# Designing a minibinder for a bacterial IrrE N-terminal-like domain-containing protein

The target is an IrrE N-terminal-like domain-containing protein from bacteria.

Target sequence: MTTTIRDVPYLDKKRIEFNAQVLLDEFQQRHRVLDGPPVPVETVLELHLGLHLAITDLRAEFGSDDVIGAINVNTKEVFVDEHLDPTTHGDLEGRYHFTLAHEIGHWQLHRRYVGHFADAAARGKRRRPKAAYLCRSGDAKLRIEWQADYFAACLLMPRPLVYRAWKRKFGANPLTEWHLAEKREELLQSEIARRAMTPTDAAEEAILVWEGAILPLAEQFRVSPIAMRIRLEELKLLVR

Starting binder sequence: MLTPKEILEIYKSVGNSFKKLVEKIAEEYGIDIEEVDERLLDLIFIVAALADGEGFDYEKREKELEEILKSFEER

A model of the two together, with the target as the first chain:
Amino acid sequence: MTTTIRDVPYLDKKRIEFNAQVLLDEFQQRHRVLDGPPVPVETVLELHLGLHLAITDLRAEFGSDDVIGAINVNTKEVFVDEHLDPTTHGDLEGRYHFTLAHEIGHWQLHRRYVGHFADAAARGKRRRPKAAYLCRSGDAKLRIEWQADYFAACLLMPRPLVYRAWKRKFGANPLTEWHLAEKREELLQSEIARRAMTPTDAAEEAILVWEGAILPLAEQFRVSPIAMRIRLEELKLLVR
Amino acid sequence: MLTPKEILEIYKSVGNSFKKLVEKIAEEYGIDIEEVDERLLDLIFIVAALADGEGFDYEKREKELEEILKSFEER
Repeated sequence: MTTTIRDVPYLDKKRIEFNAQVLLDEFQQRHRVLDGPPVPVETVLELHLGLHLAITDLRAEFGSDDVIGAINVNTKEVFVDEHLDPTTHGDLEGRYHFTLAHEIGHWQLHRRYVGHFADAAARGKRRRPKAAYLCRSGDAKLRIEWQADYFAACLLMPRPLVYRAWKRKFGANPLTEWHLAEKREELLQSEIARRAMTPTDAAEEAILVWEGAILPLAEQFRVSPIAMRIRLEELKLLVR
Repeated sequence: MLTPKEILEIYKSVGNSFKKLVEKIAEEYGIDIEEVDERLLDLIFIVAALADGEGFDYEKREKELEEILKSFEER
């Protein structure tokens, strides 16, 4: 249904993951082998794809507080909001990398449909209209944002690298709640302190424990613990 | 017709590349790769799971791979 009526076709998770893996295969063939994490997303963006990265005040550029990344497919420019600049905000490095990978997702999956956005920009106000760019947004473009988010997860945390790092760290088996029992309270208190927050119920506590347990893996891949937990659940390495 | 073992060896010979595996299988079975269909996509992920040690039901996965390979010959 959506592909016959909508500008952007439906893509399922398996097809999105295939596209992300093909990009990494092409990068490795042309540039260098990736024998471990992290995936060098800036290099993929600039050297392999020929996109131009700019860190700028996107809030002022787009007149919206919730735009943290954007891509202009006509000029090959990728923009990241300046509050995510890892040279001044190291604690946001995971969000920075995910934003870059998200915009690569728009480039790989969505750029051929962008003609509709270019026409809007040509008529445009001096302020850049949202329709002229593929922006990271939480609203009426939910499907393409979901697809770009899933692409970003697959690109930054590819199956082969995740399984290899997992085996080295935790062995061949998935983690369950029972595996964490002895360290549960230690992990919980460490995560409460690190995040300066107090969980409100048992479900939030469990999430903090899980994310604390896999924190070293998230650091290896230079992604947030939340992003890594979601990916590990998807790969069935965390079983809740 | 290729066996699961032969497919795994091809995958490893091309450096665990999804793209090169697709190209090899398409050449072997005369498949047009302008668009990767669902059978080829399923094959790629099963092969990767077997080669990288994902999943714990190797016998089931090998059987699934054999069924996909047979389907390429029937067109």

All structures and outcomes here are computed rather than measured, so real binding may differ.

## 1. Positions 38, 52 and 56

The first mutant changes the binder's E to R at position 38, D to A at position 52 and F to N at position 56. E38 forms a salt bridge with target R15, though it also lies near the like-charged D12. D52 rests against target P160, and F56 against A172 and P174.

Predicted affinity falls sharply, and no reliable bound structure emerges. An arginine facing R15 may be repelled, and the other mutations remove packing surface, but their effects cannot be separated.

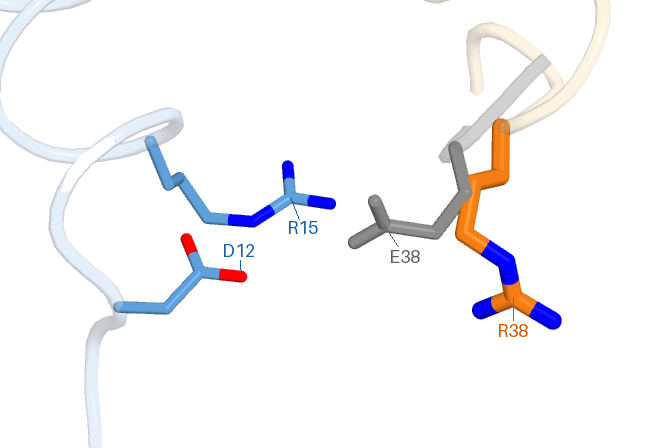
Binder E to R at position 38, overlaid on the parent's pose near target D12 and R15, with the old side chain gray, the new one orange and target residues blue. Dashes in these pictures mark polar contacts in a single prediction; some don't hold up in repeat predictions, and the text doesn't count them.

## 2. Positions 18, 49 and 61

This mutant has F to Y at position 18, A to D at position 49 and R to K at position 61. Binder F18, in helix 2, packs against the target's own F18 and Q21 and makes a backbone hydrogen bond to D25. A49 and R61 have no stable target contact.

The combination is predicted to strengthen binding greatly and becomes the parent sequence. Y18 keeps the same contacts, and K61 stays off the interface. D49, in helix 3, gains a salt bridge with target R159 and a hydrogen bond to Y163. A carboxylate can pair with both the positive charge and the hydroxyl, making D49 the likeliest contributor, though it is not tested alone.

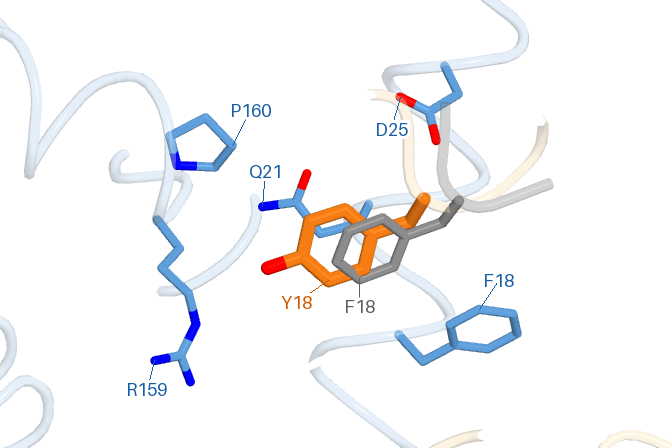
Binder F to Y at position 18, with target F18, Q21, D25, R159 and P160.

## 3. Positions 36 and 54

Two binder loop residues change: V to I at position 36 and E to Q at position 54. V36 packs on target F18 and hydrogen-bonds through its backbone to R15. E54 only grazes target K167 and A172.

Predicted affinity is essentially unchanged, and the parent sequence stays. I36 reproduces the valine's contacts, while Q54 brushes target Y163. Binder I44 now reaches target F18, and the G53 backbone bonds to K167, with no net benefit. These conservative mutations appear to be tolerated together.

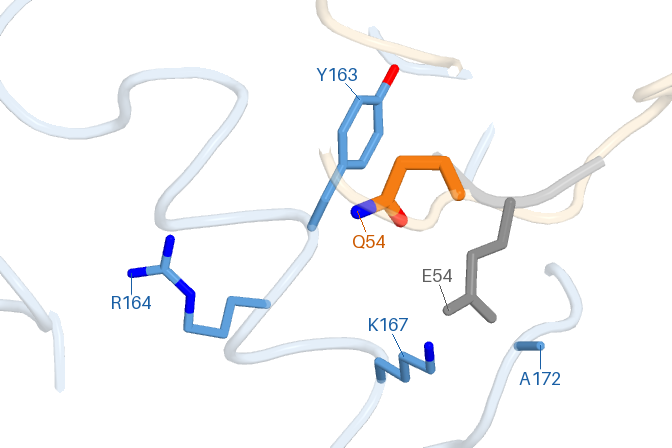
Binder E to Q at position 54, with target Y163, R164, K167 and A172.

## 4. Positions 24, 41 and 44

The mutations are K to A at position 24, L to Y at position 41 and I to V at position 44. Of these binder residues, only L41 holds a steady contact, lying against target K14, R15 and F18.

They are expected to hurt badly, and the complex cannot be modelled with confidence. Tyrosine may be too bulky for the leucine's site, although the other mutations could affect the binder's fold.

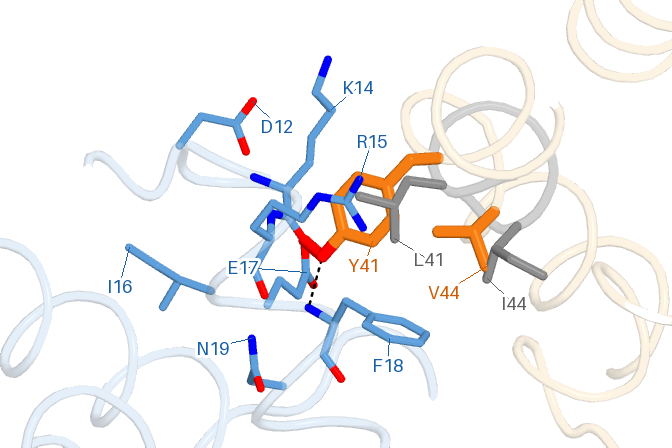
Binder L to Y at position 41 and I to V at position 44, with target K14, R15, F18 and their neighbors.

## 5. Positions 22, 41 and 45

Here the binder takes V to T at position 22, L to M at position 41 and F to Y at position 45. All three original residues touch target F18. L41 also meets K14 and R15, and F45 meets K14, E17 and R159.

The mutant is predicted to weaken binding severely, leaving its placement uncertain. Each mutation is modest, but together they add hydroxyls and flexibility to a nonpolar cluster, which may loosen its fit around target F18.

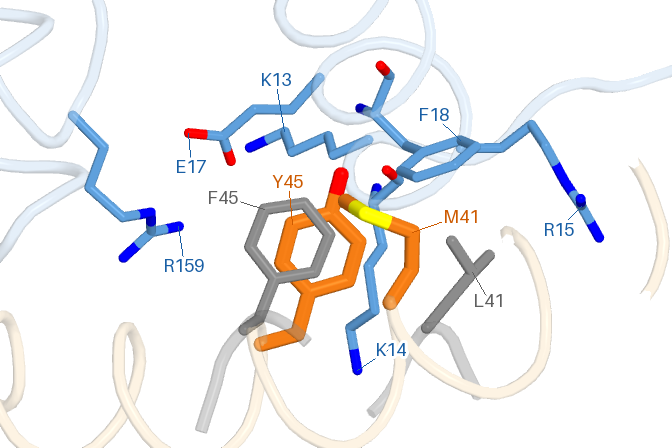
Binder F to Y at position 45 and L to M at position 41, overlaid on the parent's pose near target K14, R15, E17, F18 and R159.

## 6. Positions 17, 49 and 54

This mutant carries S to R at position 17, D to S at position 49 and E to S at position 54. Binder S17 hydrogen-bonds to target D25, D49 engages R159 and Y163, and E54 lightly touches K167 and A172.

Predicted affinity falls steeply, with no dependable binding arrangement. Serine cannot replace the D49 salt bridge, and arginine, despite its complementary charge, may be too long to mimic S17.

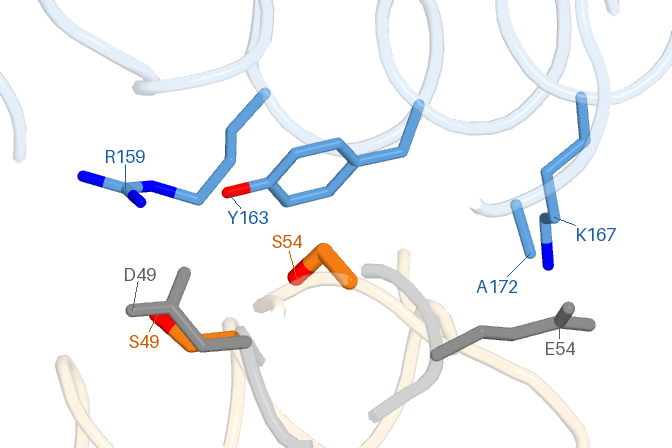
Binder E to S at position 54 and D to S at position 49, overlaid on the parent's pose near target R159, Y163, K167 and A172.

## 7. Positions 11, 51 and 56

The binder receives Y to E at position 11, A to G at position 51 and F to K at position 56. Y11 skims target P160, A51 makes no lasting contact, and F56 lies on target A172, N173, P174 and L237.

This set is expected to hurt substantially. None of the new residues holds onto the target, and a regained salt bridge from binder E38 to target R15 does not compensate. Lysine probably suits the largely nonpolar patch less well than a ring does, and glycine may destabilize helix 3.

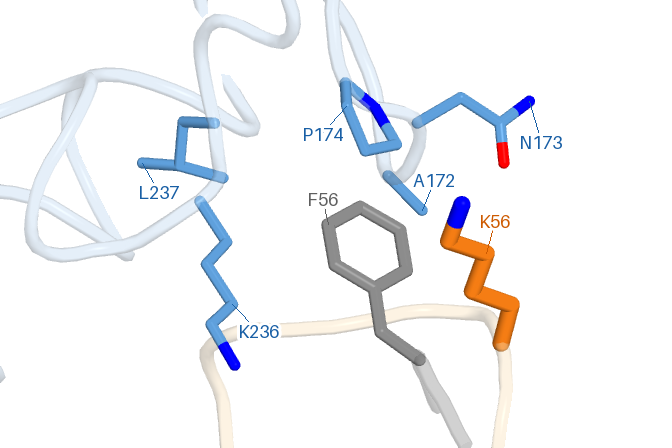
Binder F to K at position 56, with target A172, N173, P174, K236 and L237.

## 8. Positions 18, 45 and 54

Next come Y to L at position 18, F to Q at position 45 and E to V at position 54. Binder Y18 packs on target F18 and Q21, with its backbone bonded to D25. F45 covers target K14, E17, F18 and R159, while E54 sits at the fringe by K167 and A172.

A large fall in predicted affinity follows, and the bound structure is unreliable. Removing both rings beside target F18 plausibly costs too much packing surface.

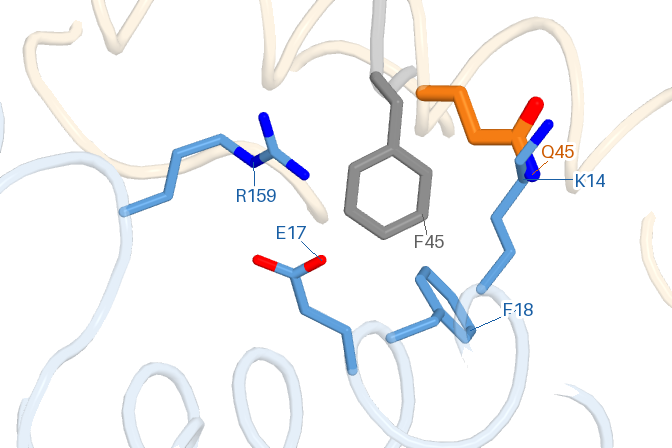
Binder F to Q at position 45, overlaid on the parent's pose near target K14, E17, F18 and R159.

## 9. Positions 18, 19 and 41

This mutant combines Y to I at position 18, K to R at position 19 and L to Q at position 41. Binder Y18 and L41 both pack on target F18, among other neighbors. K19 makes a backbone hydrogen bond to target D25 and a salt bridge with E26.

The mutations are predicted to weaken binding heavily, and no clear docking position is found. Arginine preserves the charge, so the lost ring and the polar glutamine are the more natural suspects.

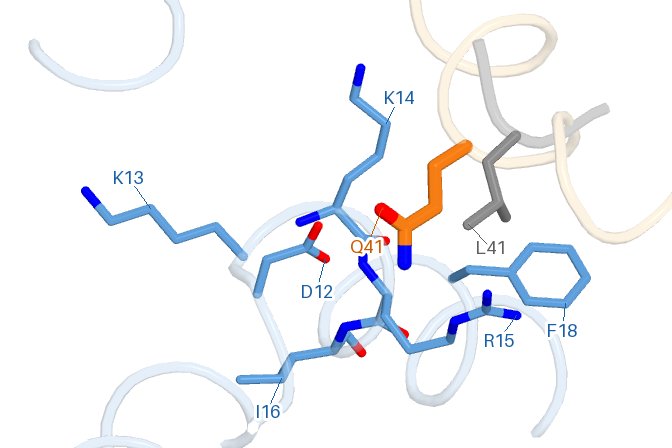
Binder L to Q at position 41, overlaid on the parent's pose near target K14, R15, F18 and their neighbors.

## 10. Positions 41, 49 and 56

The mutations are L to E at position 41, D to P at position 49 and F to W at position 56. Binder L41 contacts target K14, R15 and F18, D49 pairs with R159 and Y163, and F56 occupies the patch around P174.

Predicted affinity falls a long way, with no trustworthy model of the complex. Proline removes the carboxylate and probably distorts helix 3, while glutamate puts a charge against target F18. The tryptophan's own effect cannot be read from this.

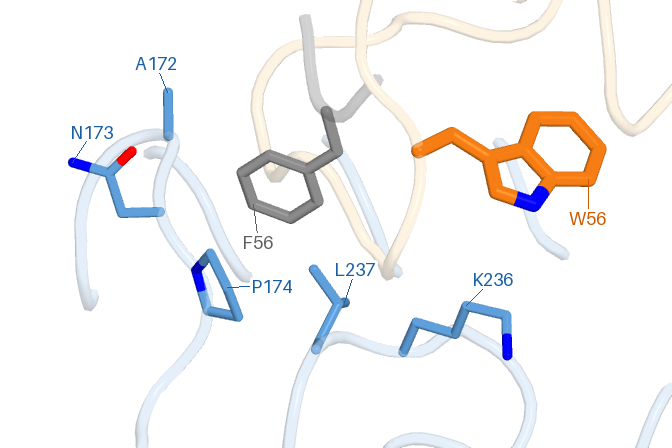
Binder F to W at position 56, overlaid on the parent's pose near target A172, N173, P174, K236 and L237.

## 11. Positions 17, 19 and 54

The binder changes by S to K at position 17, K to H at position 19 and E to F at position 54. S17 and K19 hold the target's acidic D25 and E26, and E54 makes glancing contact with K167 and A172.

These are expected to hurt considerably, and the binder's position becomes uncertain. Histidine is shorter than lysine and mostly neutral, so the bridge to E26 is probably lost. Lysine at 17 may also fail to reproduce the serine's hydrogen bond.

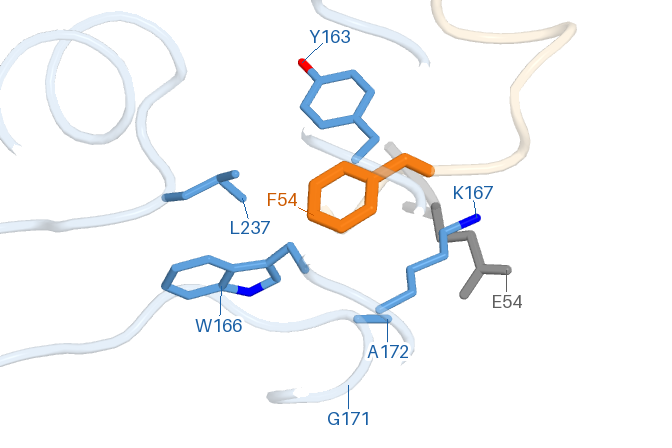
Binder E to F at position 54, with target Y163, W166, K167 and A172 among the residues drawn.

## 12. Positions 45, 49 and 52

Three mutations fall in binder helix 3: F to W at position 45, D to E at position 49 and D to N at position 52. F45 spans target K14, E17, F18 and R159, and D49 bonds to R159 and Y163. D52 packs on target P160 and Y163, with a backbone hydrogen bond to K167.

The mutant is predicted to weaken binding markedly. W45 retains only E17 and R159, E49 loses the salt bridge and just brushes Y163, and N52 disengages. Binder Y18 leaves target F18 as I44 moves onto it. Since E49 keeps the charge yet loses the bridge, side-chain length and helix placement appear to matter too.

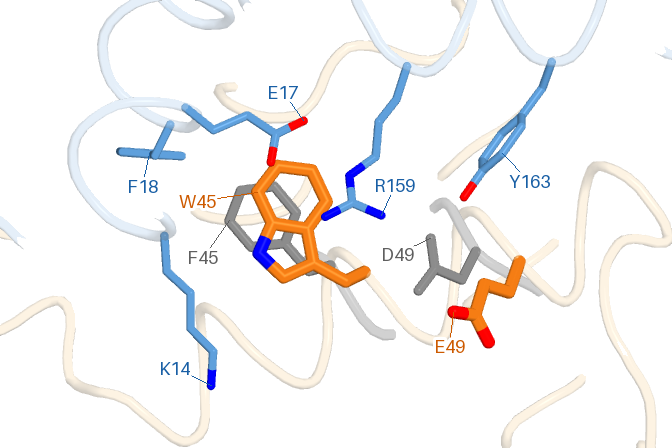
Binder F to W at position 45 and D to E at position 49, with target K14, E17, F18, R159 and Y163.

## 13. Positions 41, 45 and 54

This mutant has L to I at position 41, F to K at position 45 and E to Q at position 54. Binder L41 and F45 share target K14 and F18, with F45 also against E17 and R159. E54 is in slight contact with K167 and A172.

Predicted affinity falls drastically, and no convincing complex forms. Q54 is tolerated in mutant 3, which points toward the other mutations. Lysine would replace a ring with a positive charge beside target K14 and R159, and isoleucine's branching may fit differently from leucine's.

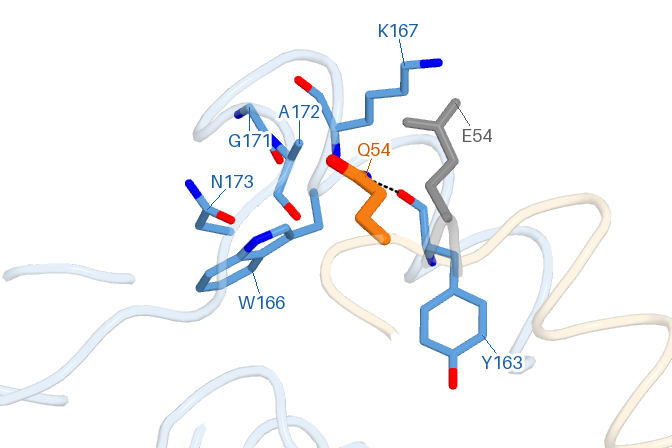
Binder E to Q at position 54, with target Y163, K167, A172 and their neighbors.

## 14. Positions 18 and 51

The mutations are Y to W at position 18 and A to N at position 51. Binder Y18 lies on target F18 and Q21 and bonds through its backbone to D25. A51 is off the interface.

Predicted affinity rises clearly, and this mutant becomes the parent sequence. W18 keeps the tyrosine's contacts and extends to target E17 and R159, whereas N51 has no steady contact. Binder E38 bridges to target R15 and E54 settles on A172, while F45 leaves target F18 and F56 leaves P174. The broader indole ring probably explains the gain, though N51 could act indirectly.

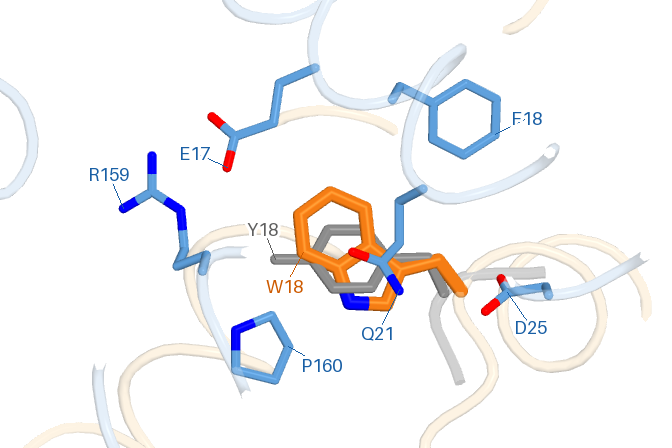
Binder Y to W at position 18, with target E17, F18, Q21, D25, R159 and P160.

## 15. Positions 18 and 44

Here the mutations are W to Y at position 18 and I to V at position 44. Binder W18 covers target E17, F18, Q21 and R159, and I44 has no persistent target contact.

The pair is expected to hurt, and the parent sequence is kept. Y18 no longer reaches E17 or R159, and V44 stays clear of the target. Binder K19 loses its packing on target E26, and V36 its packing on F18, although F45 regains F18 and E38 bridges to K14. Because N51 is still present, this supports tryptophan as the source of the previous gain, with V44 as a remaining confounder.

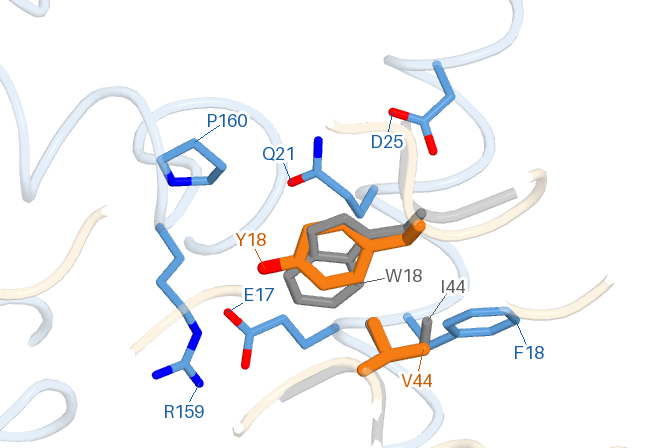
Binder W to Y at position 18 and I to V at position 44, with target E17, F18, Q21, D25, R159 and P160.

## 16. Positions 41 and 60

This mutant pairs L to Y at position 41 with K to E at position 60. Binder L41 packs on target R15 and F18, while K60 makes no stable contact.

The mutations are predicted to weaken binding by a wide margin. Y41 touches the same residues, and E60 remains off the interface. However, binder V36 loses both its backbone bond to target R15 and its packing on F18, and K19 no longer packs on E26. The larger ring may push its neighbors away, consistent with mutant 4, though E60 cannot be excluded.

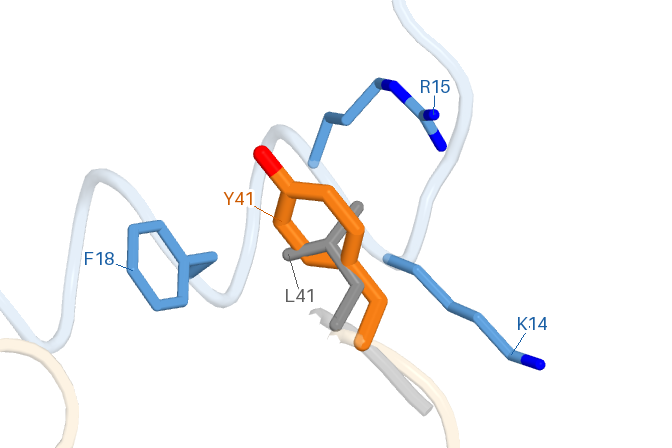
Binder L to Y at position 41, with target K14, R15 and F18.

## The resulting design

The best design is mutant 14, with a confidently modelled interface and much higher predicted affinity than the start. It carries F to W at position 18, A to D at position 49, A to N at position 51 and R to K at position 61.

Final binder sequence: MLTPKEILEIYKSVGNSWKKLVEKIAEEYGIDIEEVDERLLDLIFIVADLNDGEGFDYEKKEKELEEILKSFEER

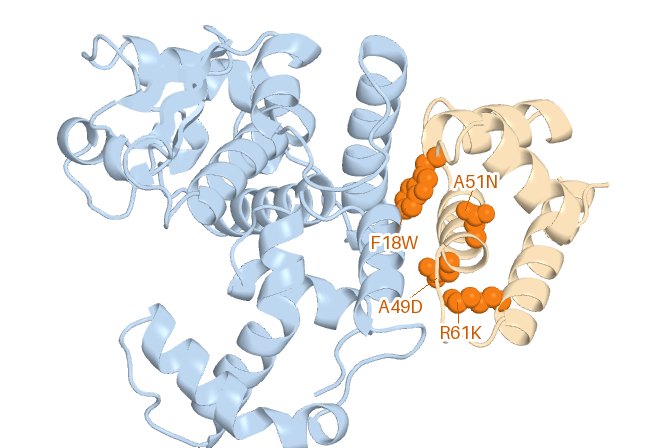
The whole final complex, with the target pale blue, the binder pale orange and side chains that differ from the start as orange spheres.

## What this target wants from a binder

The predictions favor a closely fitted nonpolar cluster around target F18, made of binder W18, V22, V36 and L41, with F45 alongside on target K14, E17 and R159. Position 18 does best with a large aromatic ring. Extra bulk does not appear to help at 41 or 45: every mutant that replaces the leucine or phenylalanine has much lower predicted affinity, although each also carries other mutations.

Around this cluster, the predictions favor complementary polar residues. Binder S17, K19 and the backbone at 18 hold the target's acidic D25 and E26. Binder E38 and D42 pair with target R15 and K14, and a short carboxylate at 49 links R159 and Y163. Further along, binder D52 and E54 pair with target R164 and K167, the G55 backbone bonds to A172, and F56 packs on Y163. Isoleucine at 36 and glutamine at 54 appear tolerable together, as tested before W18 is introduced.

The predictions argue against polar or charged residues in the nonpolar cluster, long basic residues at 17, loss of the aspartate at 49 or the ring at 56, and proline or glycine within helix 3. These cautions come from combined mutations, so none is established for a single residue alone.